The target was a bacterial PPC domain-containing protein. The site addressed by the binder, a nanobody, lay mostly across beta strands, with a helix at one edge, and mixed charged side chains with aromatic and other nonpolar ones.

Target sequence: MKSKLIQTAPGGERTFVLVFDPGDEVLAGLEAFTTGHDVSAGTFTALGALSSVRFGFFDLERKEYESIEVMEQVEVLSLIGNVSRKEDGAVQVHPHIVVGKRDGTALGGHFMRGYVQPTLEVTLVEDPATLRRTFRPEIGIALIDLDEE

Starting nanobody: QVQLQESGGGLVQPGSSLRLSCAASGFTFSYYEMHWVRQAPGKGPEWVSSIFGSGGYKNYATSVKGRFSISRDNPSKTLYLQMNSLRPEDSAVYYCAREDFKFSHTSVSGLDYRGQGTQVTVSS

Structure prediction before any mutation:
Amino acid sequence: MKSKLIQTAPGGERTFVLVFDPGDEVLAGLEAFTTGHDVSAGTFTALGALSSVRFGFFDLERKEYESIEVMEQVEVLSLIGNVSRKEDGAVQVHPHIVVGKRDGTALGGHFMRGYVQPTLEVTLVEDPATLRRTFRPEIGIALIDLDEE
Amino acid sequence: QVQLQESGGGLVQPGSSLRLSCAASGFTFSYYEMHWVRQAPGKGPEWVSSIFGSGGYKNYATSVKGRFSISRDNPSKTLYLQMNSLRPEDSAVYYCAREDFKFSHTSVSGLDYRGQGTQVTVSS
Repeated sequence: MKSKLIQTAPGGERTFVLVFDPGDEVLAGLEAFTTGHDVSAGTFTALGALSSVRFGFFDLERKEYESIEVMEQVEVLSLIGNVSRKEDGAVQVHPHIVVGKRDGTALGGHFMRGYVQPTLEVTLVEDPATLRRTFRPEIGIALIDLDEE
Repeated sequence: QVQLQESGGGLVQPGSSLRLSCAASGFTFSYYEMHWVRQAPGKGPEWVSSIFGSGGYKNYATSVKGRFSISRDNPSKTLYLQMNSLRPEDSAVYYCAREDFKFSHTSVSGLDYRGQGTQVTVSS
């Protein structure tokens, strides 16, 4: 994976472009980049292709992700998400994906894992304020908390 | 209640093989990517291998690729690690872990560990 800082706003917010290489894992790459550059709040969008992908659907009753796996070449029609901080201060990347299969079928959900082939092109824009997530036991996942300092 | 229990470790000579098992219960096993992670004395945890919920996609650390094979049997809710051509540097406590996207990220410190691990010792 390669990256470039393409803009710094007057408030210090950065815009990065990330280009993933064949075989790179998308979530691991985003987590390493955002942690290594101290990105505590931001948004990203990406386009590219994957050799395999896993995404999920959160079942509200069972508080569990149902997993869907596509073990073939796919087009990334949409990969979008945000970056926030967990309660322990660690960076959390929250991506959702839509992929297109060879036959034009589109499917997607909460992105869990994907391997790049041949490229994924990401634009990441920092937010001007820190964004926090707080675990909600009644729902079973961490949600953005606008009341956190 | 989520449970993971590792077994199959032991003391072996270099070049030997071992098969580790991880028994899972308390969750829908087939929905979770599963991982093997090892920790040698005085070292941080080292990621070894992972497998998708279906068993389709498998990945390995460079240090074990070609020697270790991950597999799973979803009906019996069991994860396996076949370790061939064992070396002294493979000596560690081996843990299985599930990836849980309710709290998770891809680092070894973010995986969901529940078991005691199983000791593998490779020495002459």

Every structure and binding outcome here was predicted by a model, and none was measured in the lab. Residues are numbered sequentially along each chain, not by an antibody scheme.

At the start, the binder's first loop, CDR1, met target Arg62, Glu64 and Glu66. CDR2 lay against target Glu69, Met71 and Tyr115, while CDR3 reached from target Tyr65 to the helix. Binder Glu33 and Glu99 formed salt bridges with target Arg54 and Arg113.

The first step compared Gly53Pro, in CDR2, with the starting design, and its predicted binding was judged better. Glycine had made a backbone hydrogen bond to target Glu69, whereas proline rested against target Arg54 and Ser67. The added surface and a stiffer loop may have outweighed the losses, which included binder Asn59's hydrogen bond to target Tyr115. This design became the running best.

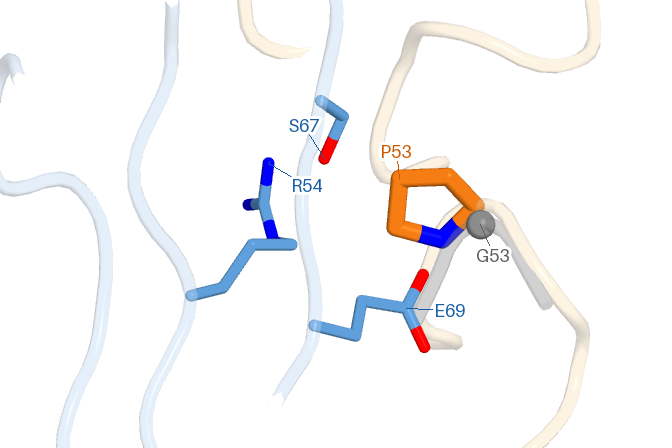
Gly53Pro is shown with the old residue in gray, the new one in orange, and target Arg54, Ser67 and Glu69 in blue. Throughout, dashed lines are the polar contacts of just the one model drawn; the description keeps to bonds found in a majority of the models.

The binder bearing Phe101Pro, in CDR3, was predicted to stick better than the running best. Phenylalanine had touched target Leu27 and Met112; proline kept Met112 and exchanged Leu27 for Tyr65. Binder Glu99 regained a salt bridge to target Arg54, and binder Phe103 gained a backbone hydrogen bond to target Arg113, suggesting that proline helped position its neighbors. The mutation was kept.

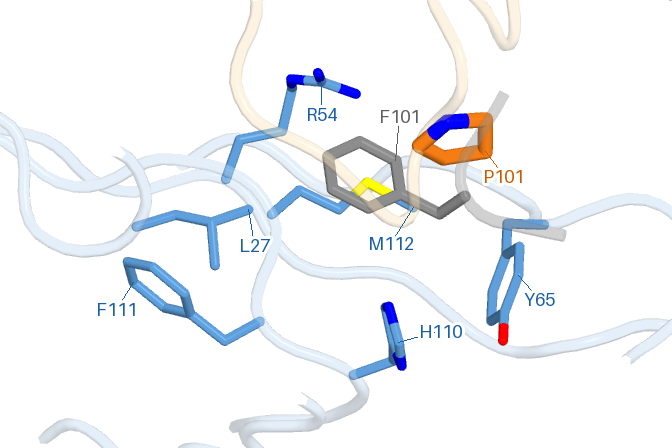
Phe101Pro appears with target Leu27, Tyr65, His110 and Met112.

Thr106Tyr, farther along CDR3, seemed to leave computed affinity lower. Threonine had only grazed target Ala28. Tyrosine lay against target Glu25, Ala28 and Arg113 and made a backbone hydrogen bond to target Glu31, but binder Phe103 lost its bond to Arg113. The bulky ring may have made its contacts at the expense of the loop's fit, and threonine stayed.

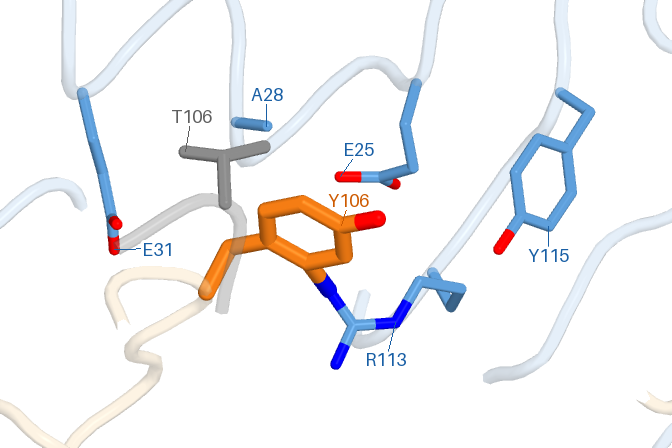
Thr106Tyr is drawn near target Glu25, Ala28, Glu31 and Arg113, with the old binder overlaid on the new pose.

Once Glu99Gln was in CDR3, predicted affinity was lower. Glutamine has nearly the shape of glutamate without its charge, and the salt bridges to target Arg54 and Arg113 gave way to a hydrogen bond with Arg54. Binder Phe103 and Ser104 also lost hydrogen bonds. The paired arginines apparently favored a negative partner, so Glu99 remained.

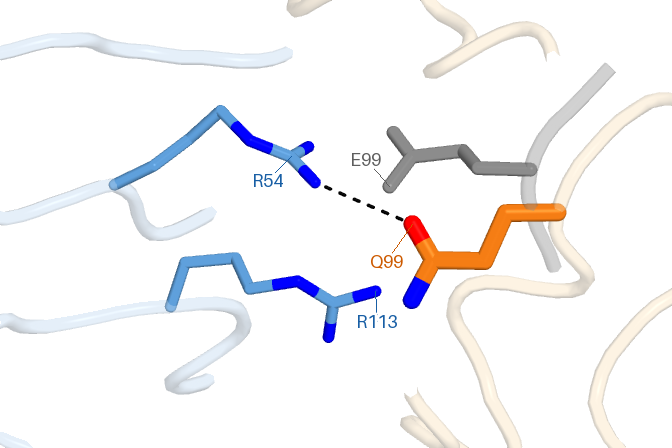
Glu99Gln is shown beside target Arg54 and Arg113.

Incorporating Tyr31Asp into CDR1 reduced modelled affinity. Tyrosine had leaned on target Glu66, while aspartate put a negative charge near target Glu64. The pose shifted, and binder Thr28 lost its hydrogen bonds to target Arg62 and Glu64. Repulsion at that particular spot was a plausible cause, and the mutation was dropped.

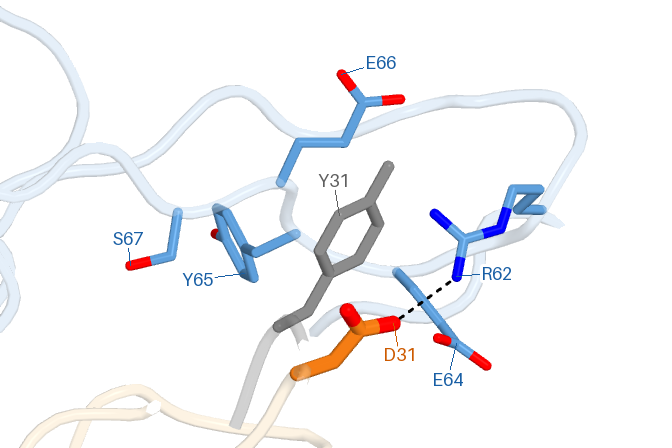
Tyr31Asp appears with target Arg62, Glu64 and Glu66.

The next step set Pro101Gly against the running best, and its predicted binding was judged worse. Proline's packing against target Tyr65 and Met112 was replaced by glancing contact with target Tyr65, Gly140 and Ile141. The binder shifted, and its Ser104 came away from target Leu27 and Ala28. Without a side chain, the position probably offered too little surface and too much freedom. Proline was retained.

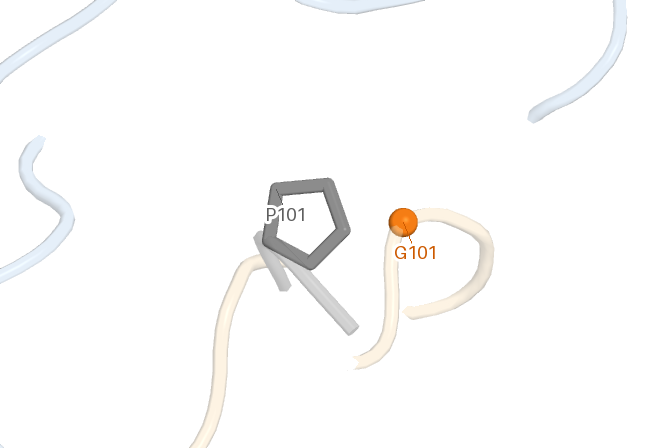
Pro101Gly is shown with the old binder overlaid on the new pose and no target residue near enough to draw.

The binder bearing Pro53Tyr was predicted to stick far worse than the running best. Proline had sat against target Arg54, Ser67 and Glu69. With tyrosine, the binder could not be placed reliably, so there were no trustworthy new contacts to explain the result. The ring may simply have been too large, and it was not kept.

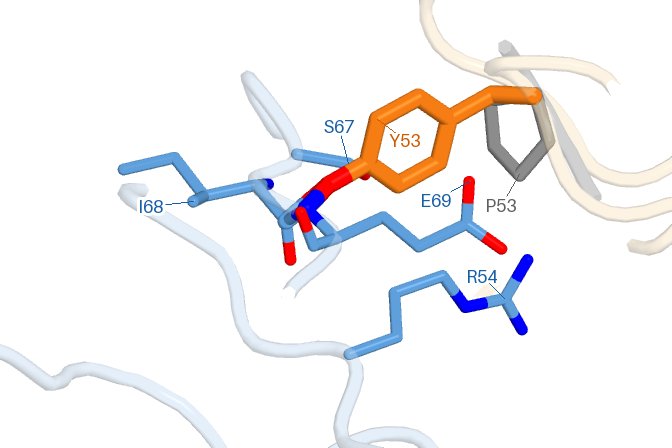
Pro53Tyr is drawn with target Arg54, Ser67, Ile68 and Glu69.

Phe52Trp, also in CDR2, appeared to leave computed affinity higher. Tryptophan preserved phenylalanine's contacts with target Arg54, Glu69, Met71 and Arg113 and extended to target Ser52, Val53 and Tyr115. Its double ring likely covered this broad patch more fully. Binder Lys102 also gained packing, although Glu99 lost its bridge to target Arg54 and binder Phe103 its bond to target Arg113. Trp52 joined the running best.

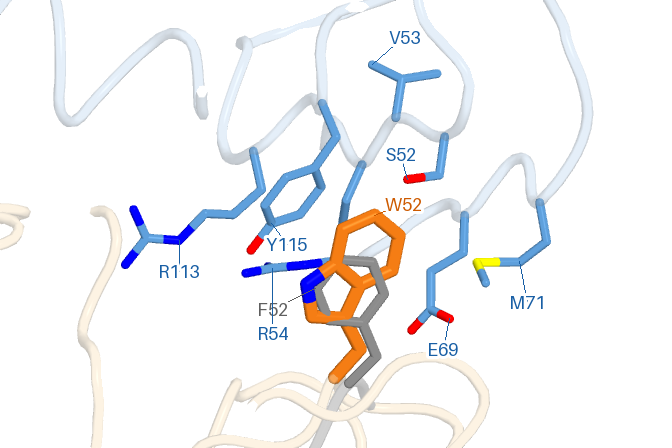
Phe52Trp is shown among target Ser52, Val53, Arg54, Glu69, Met71, Arg113 and Tyr115.

With Ser54Ile in CDR2, predicted affinity was lower. Serine had hydrogen-bonded to target Glu69 through both backbone and side chain. Isoleucine kept the backbone bond but laid a hydrocarbon against the acid. Losing the hydroxyl probably cost more than a new backbone bond from binder Gly56 to Glu69 repaid, and serine stayed.

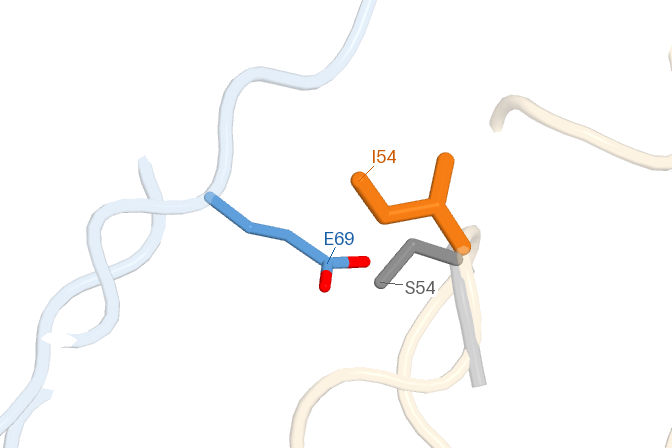
Ser54Ile appears beside target Glu69.

Introducing Tyr32Asp into CDR1 sharply reduced modelled affinity. Tyrosine had both pressed against target Glu64 and hydrogen-bonded to it, whereas aspartate found no lasting contact. A short, negative side chain was presumably a poor substitute for a long hydrogen bond donor facing an acid. The mutation was discarded.

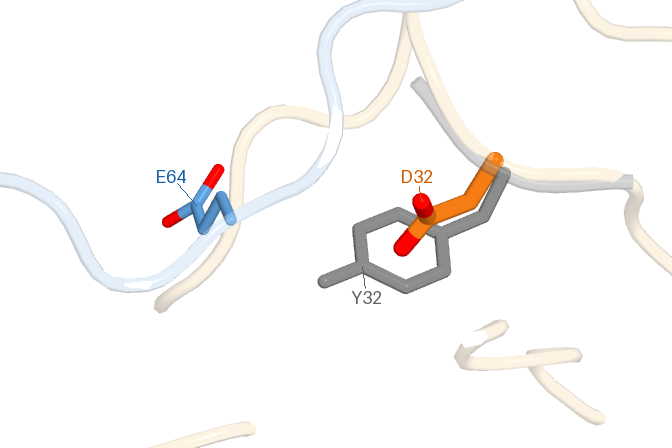
Tyr32Asp is shown with target Glu64.

When Pro101Met was compared with the running best, its predicted binding was judged about equivalent. Methionine held on to target Tyr65 but not Met112, and binder Glu99 switched its salt bridge from target Arg113 to Arg54. Given the glycine and phenylalanine results, the position seemed to favor moderate nonpolar bulk without strictly needing proline's rigidity. Proline stayed in place.

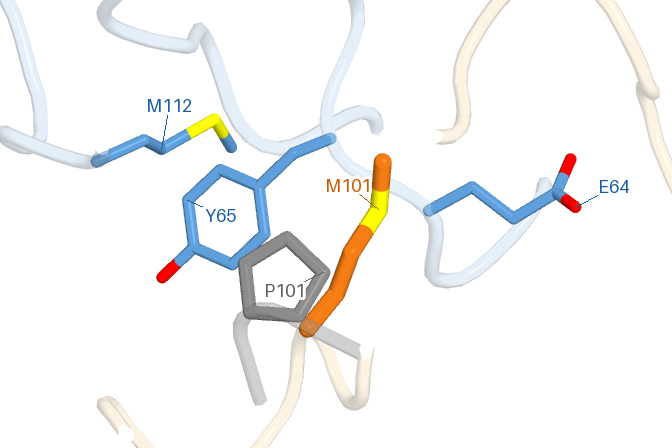
Pro101Met is drawn near target Glu64, Tyr65 and Met112.

The binder bearing Lys102His, in CDR3, was expected to stick better than the running best. Lysine had stretched along target Phe58, Tyr65, Gly140 and Ile141. Histidine kept Tyr65 and Ile141 and added a hydrogen bond to Tyr65. Binder Glu99 again bridged both arginines, and binder Phe103 engaged target Gln92 and Arg113, though binder Thr106 let go of the helix. The compact polar ring may have seated the loop better, and it was carried forward.

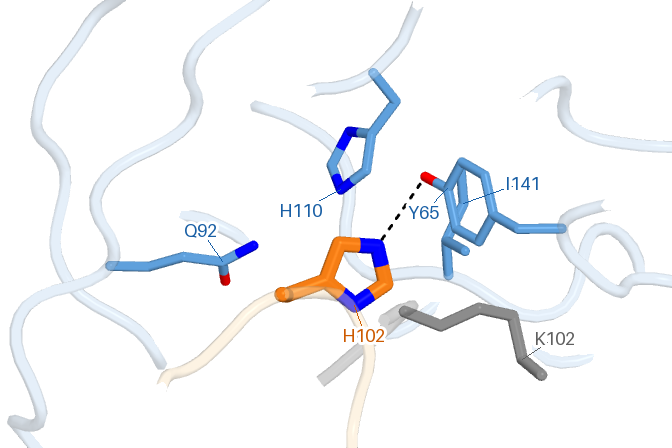
Lys102His appears with target Tyr65, Gln92, His110 and Ile141, with the old binder overlaid on the new pose.

Tyr31Glu, back in CDR1, seemed to leave computed affinity about where it was. Tyrosine had lain along target Glu64, Tyr65 and Glu66; glutamate touched Glu66 and hydrogen-bonded to the backbone of target Ser67. Negative charge was therefore tolerated here, perhaps because glutamate's extra length let it avoid the repulsion that aspartate met. The running best kept tyrosine.

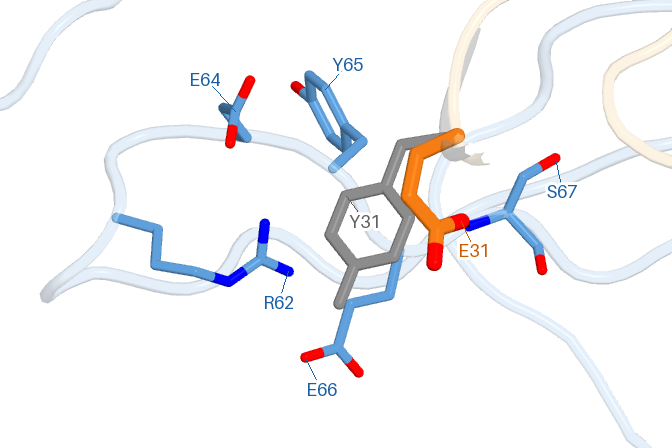
Tyr31Glu is shown beside target Glu64, Tyr65, Glu66 and Ser67.

Once His102Gly was in the sequence, predicted affinity was lower. Glycine gave up the hydrogen bond to target Tyr65 and the packing against Tyr65 and Ile141, and merely brushed target Leu27, Glu31, Val93 and His110. This suggested that the histidine side chain itself contributed, and it was retained.

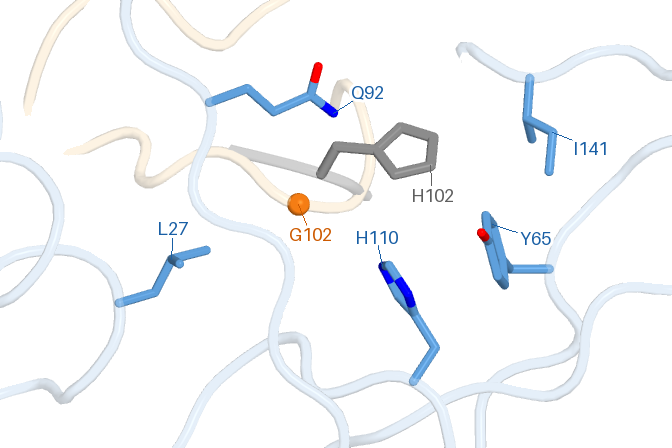
His102Gly is drawn with target Leu27, Tyr65, His110 and Ile141.

Incorporating Pro53Lys greatly reduced modelled affinity. Proline had rested on target Arg54 and Ser67, while lysine touched target Ser67 and Glu69 and formed hydrogen bonds with both. Those contacts did not explain the drop. As with tyrosine, a large side chain may have disturbed a turn that suited a compact one, and the mutation was set aside.

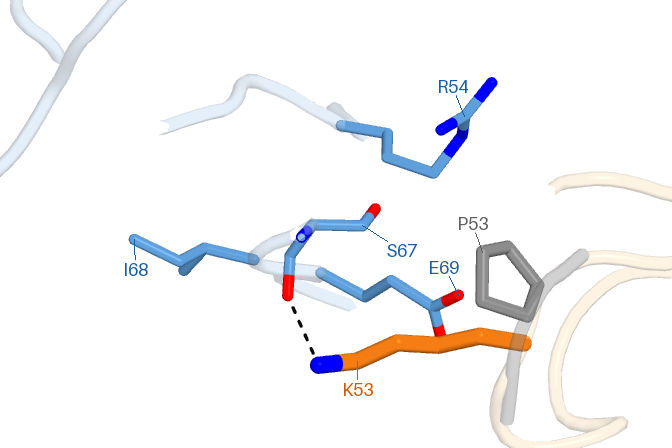
Pro53Lys appears near target Arg54, Ser67, Ile68 and Glu69.

The best design overall was Gly53Pro + Phe101Pro + Phe52Trp + Lys102His. It was predicted to bind far better than the starting nanobody, with a confidently modelled interface.

Final nanobody: QVQLQESGGGLVQPGSSLRLSCAASGFTFSYYEMHWVRQAPGKGPEWVSSIWPSGGYKNYATSVKGRFSISRDNPSKTLYLQMNSLRPEDSAVYYCAREDPHFSHTSVSGLDYRGQGTQVTVSS

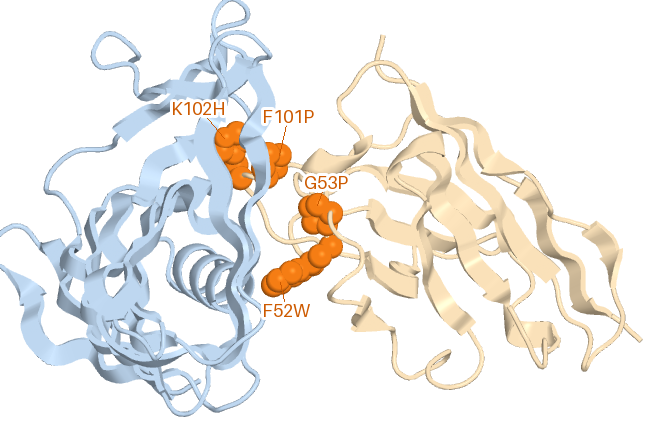
The final complex is shown with the target in pale blue, the binder in pale orange, and the side chains that differ from the start as orange spheres.

For this target, the predictions favored a CDR2 with a broad aromatic at binder position 52, covering the patch around target Arg54, Met71 and Tyr115. Beside it they favored a compact proline at binder position 53 and a hydroxyl at 54 for target Glu69. In CDR1, Tyr32 was preferred against target Glu64. Binder Thr28 also bonded there and Glu33 bridged the target's arginines, though neither was varied. In CDR3, the predictions favored an acid at 99 for target Arg54 and Arg113, proline or methionine at binder position 101, and histidine at 102 against target Tyr65 and Ile141.

On the binder, they disfavored large side chains at 53, aspartate at 31 or 32, isoleucine at 54, loss of the charge at 99, glycine at 101 or 102, and tyrosine at 106. Extra contacts alone did not ensure better predicted binding: the favored side chains appeared to fit their own patch while leaving the loop around them well placed.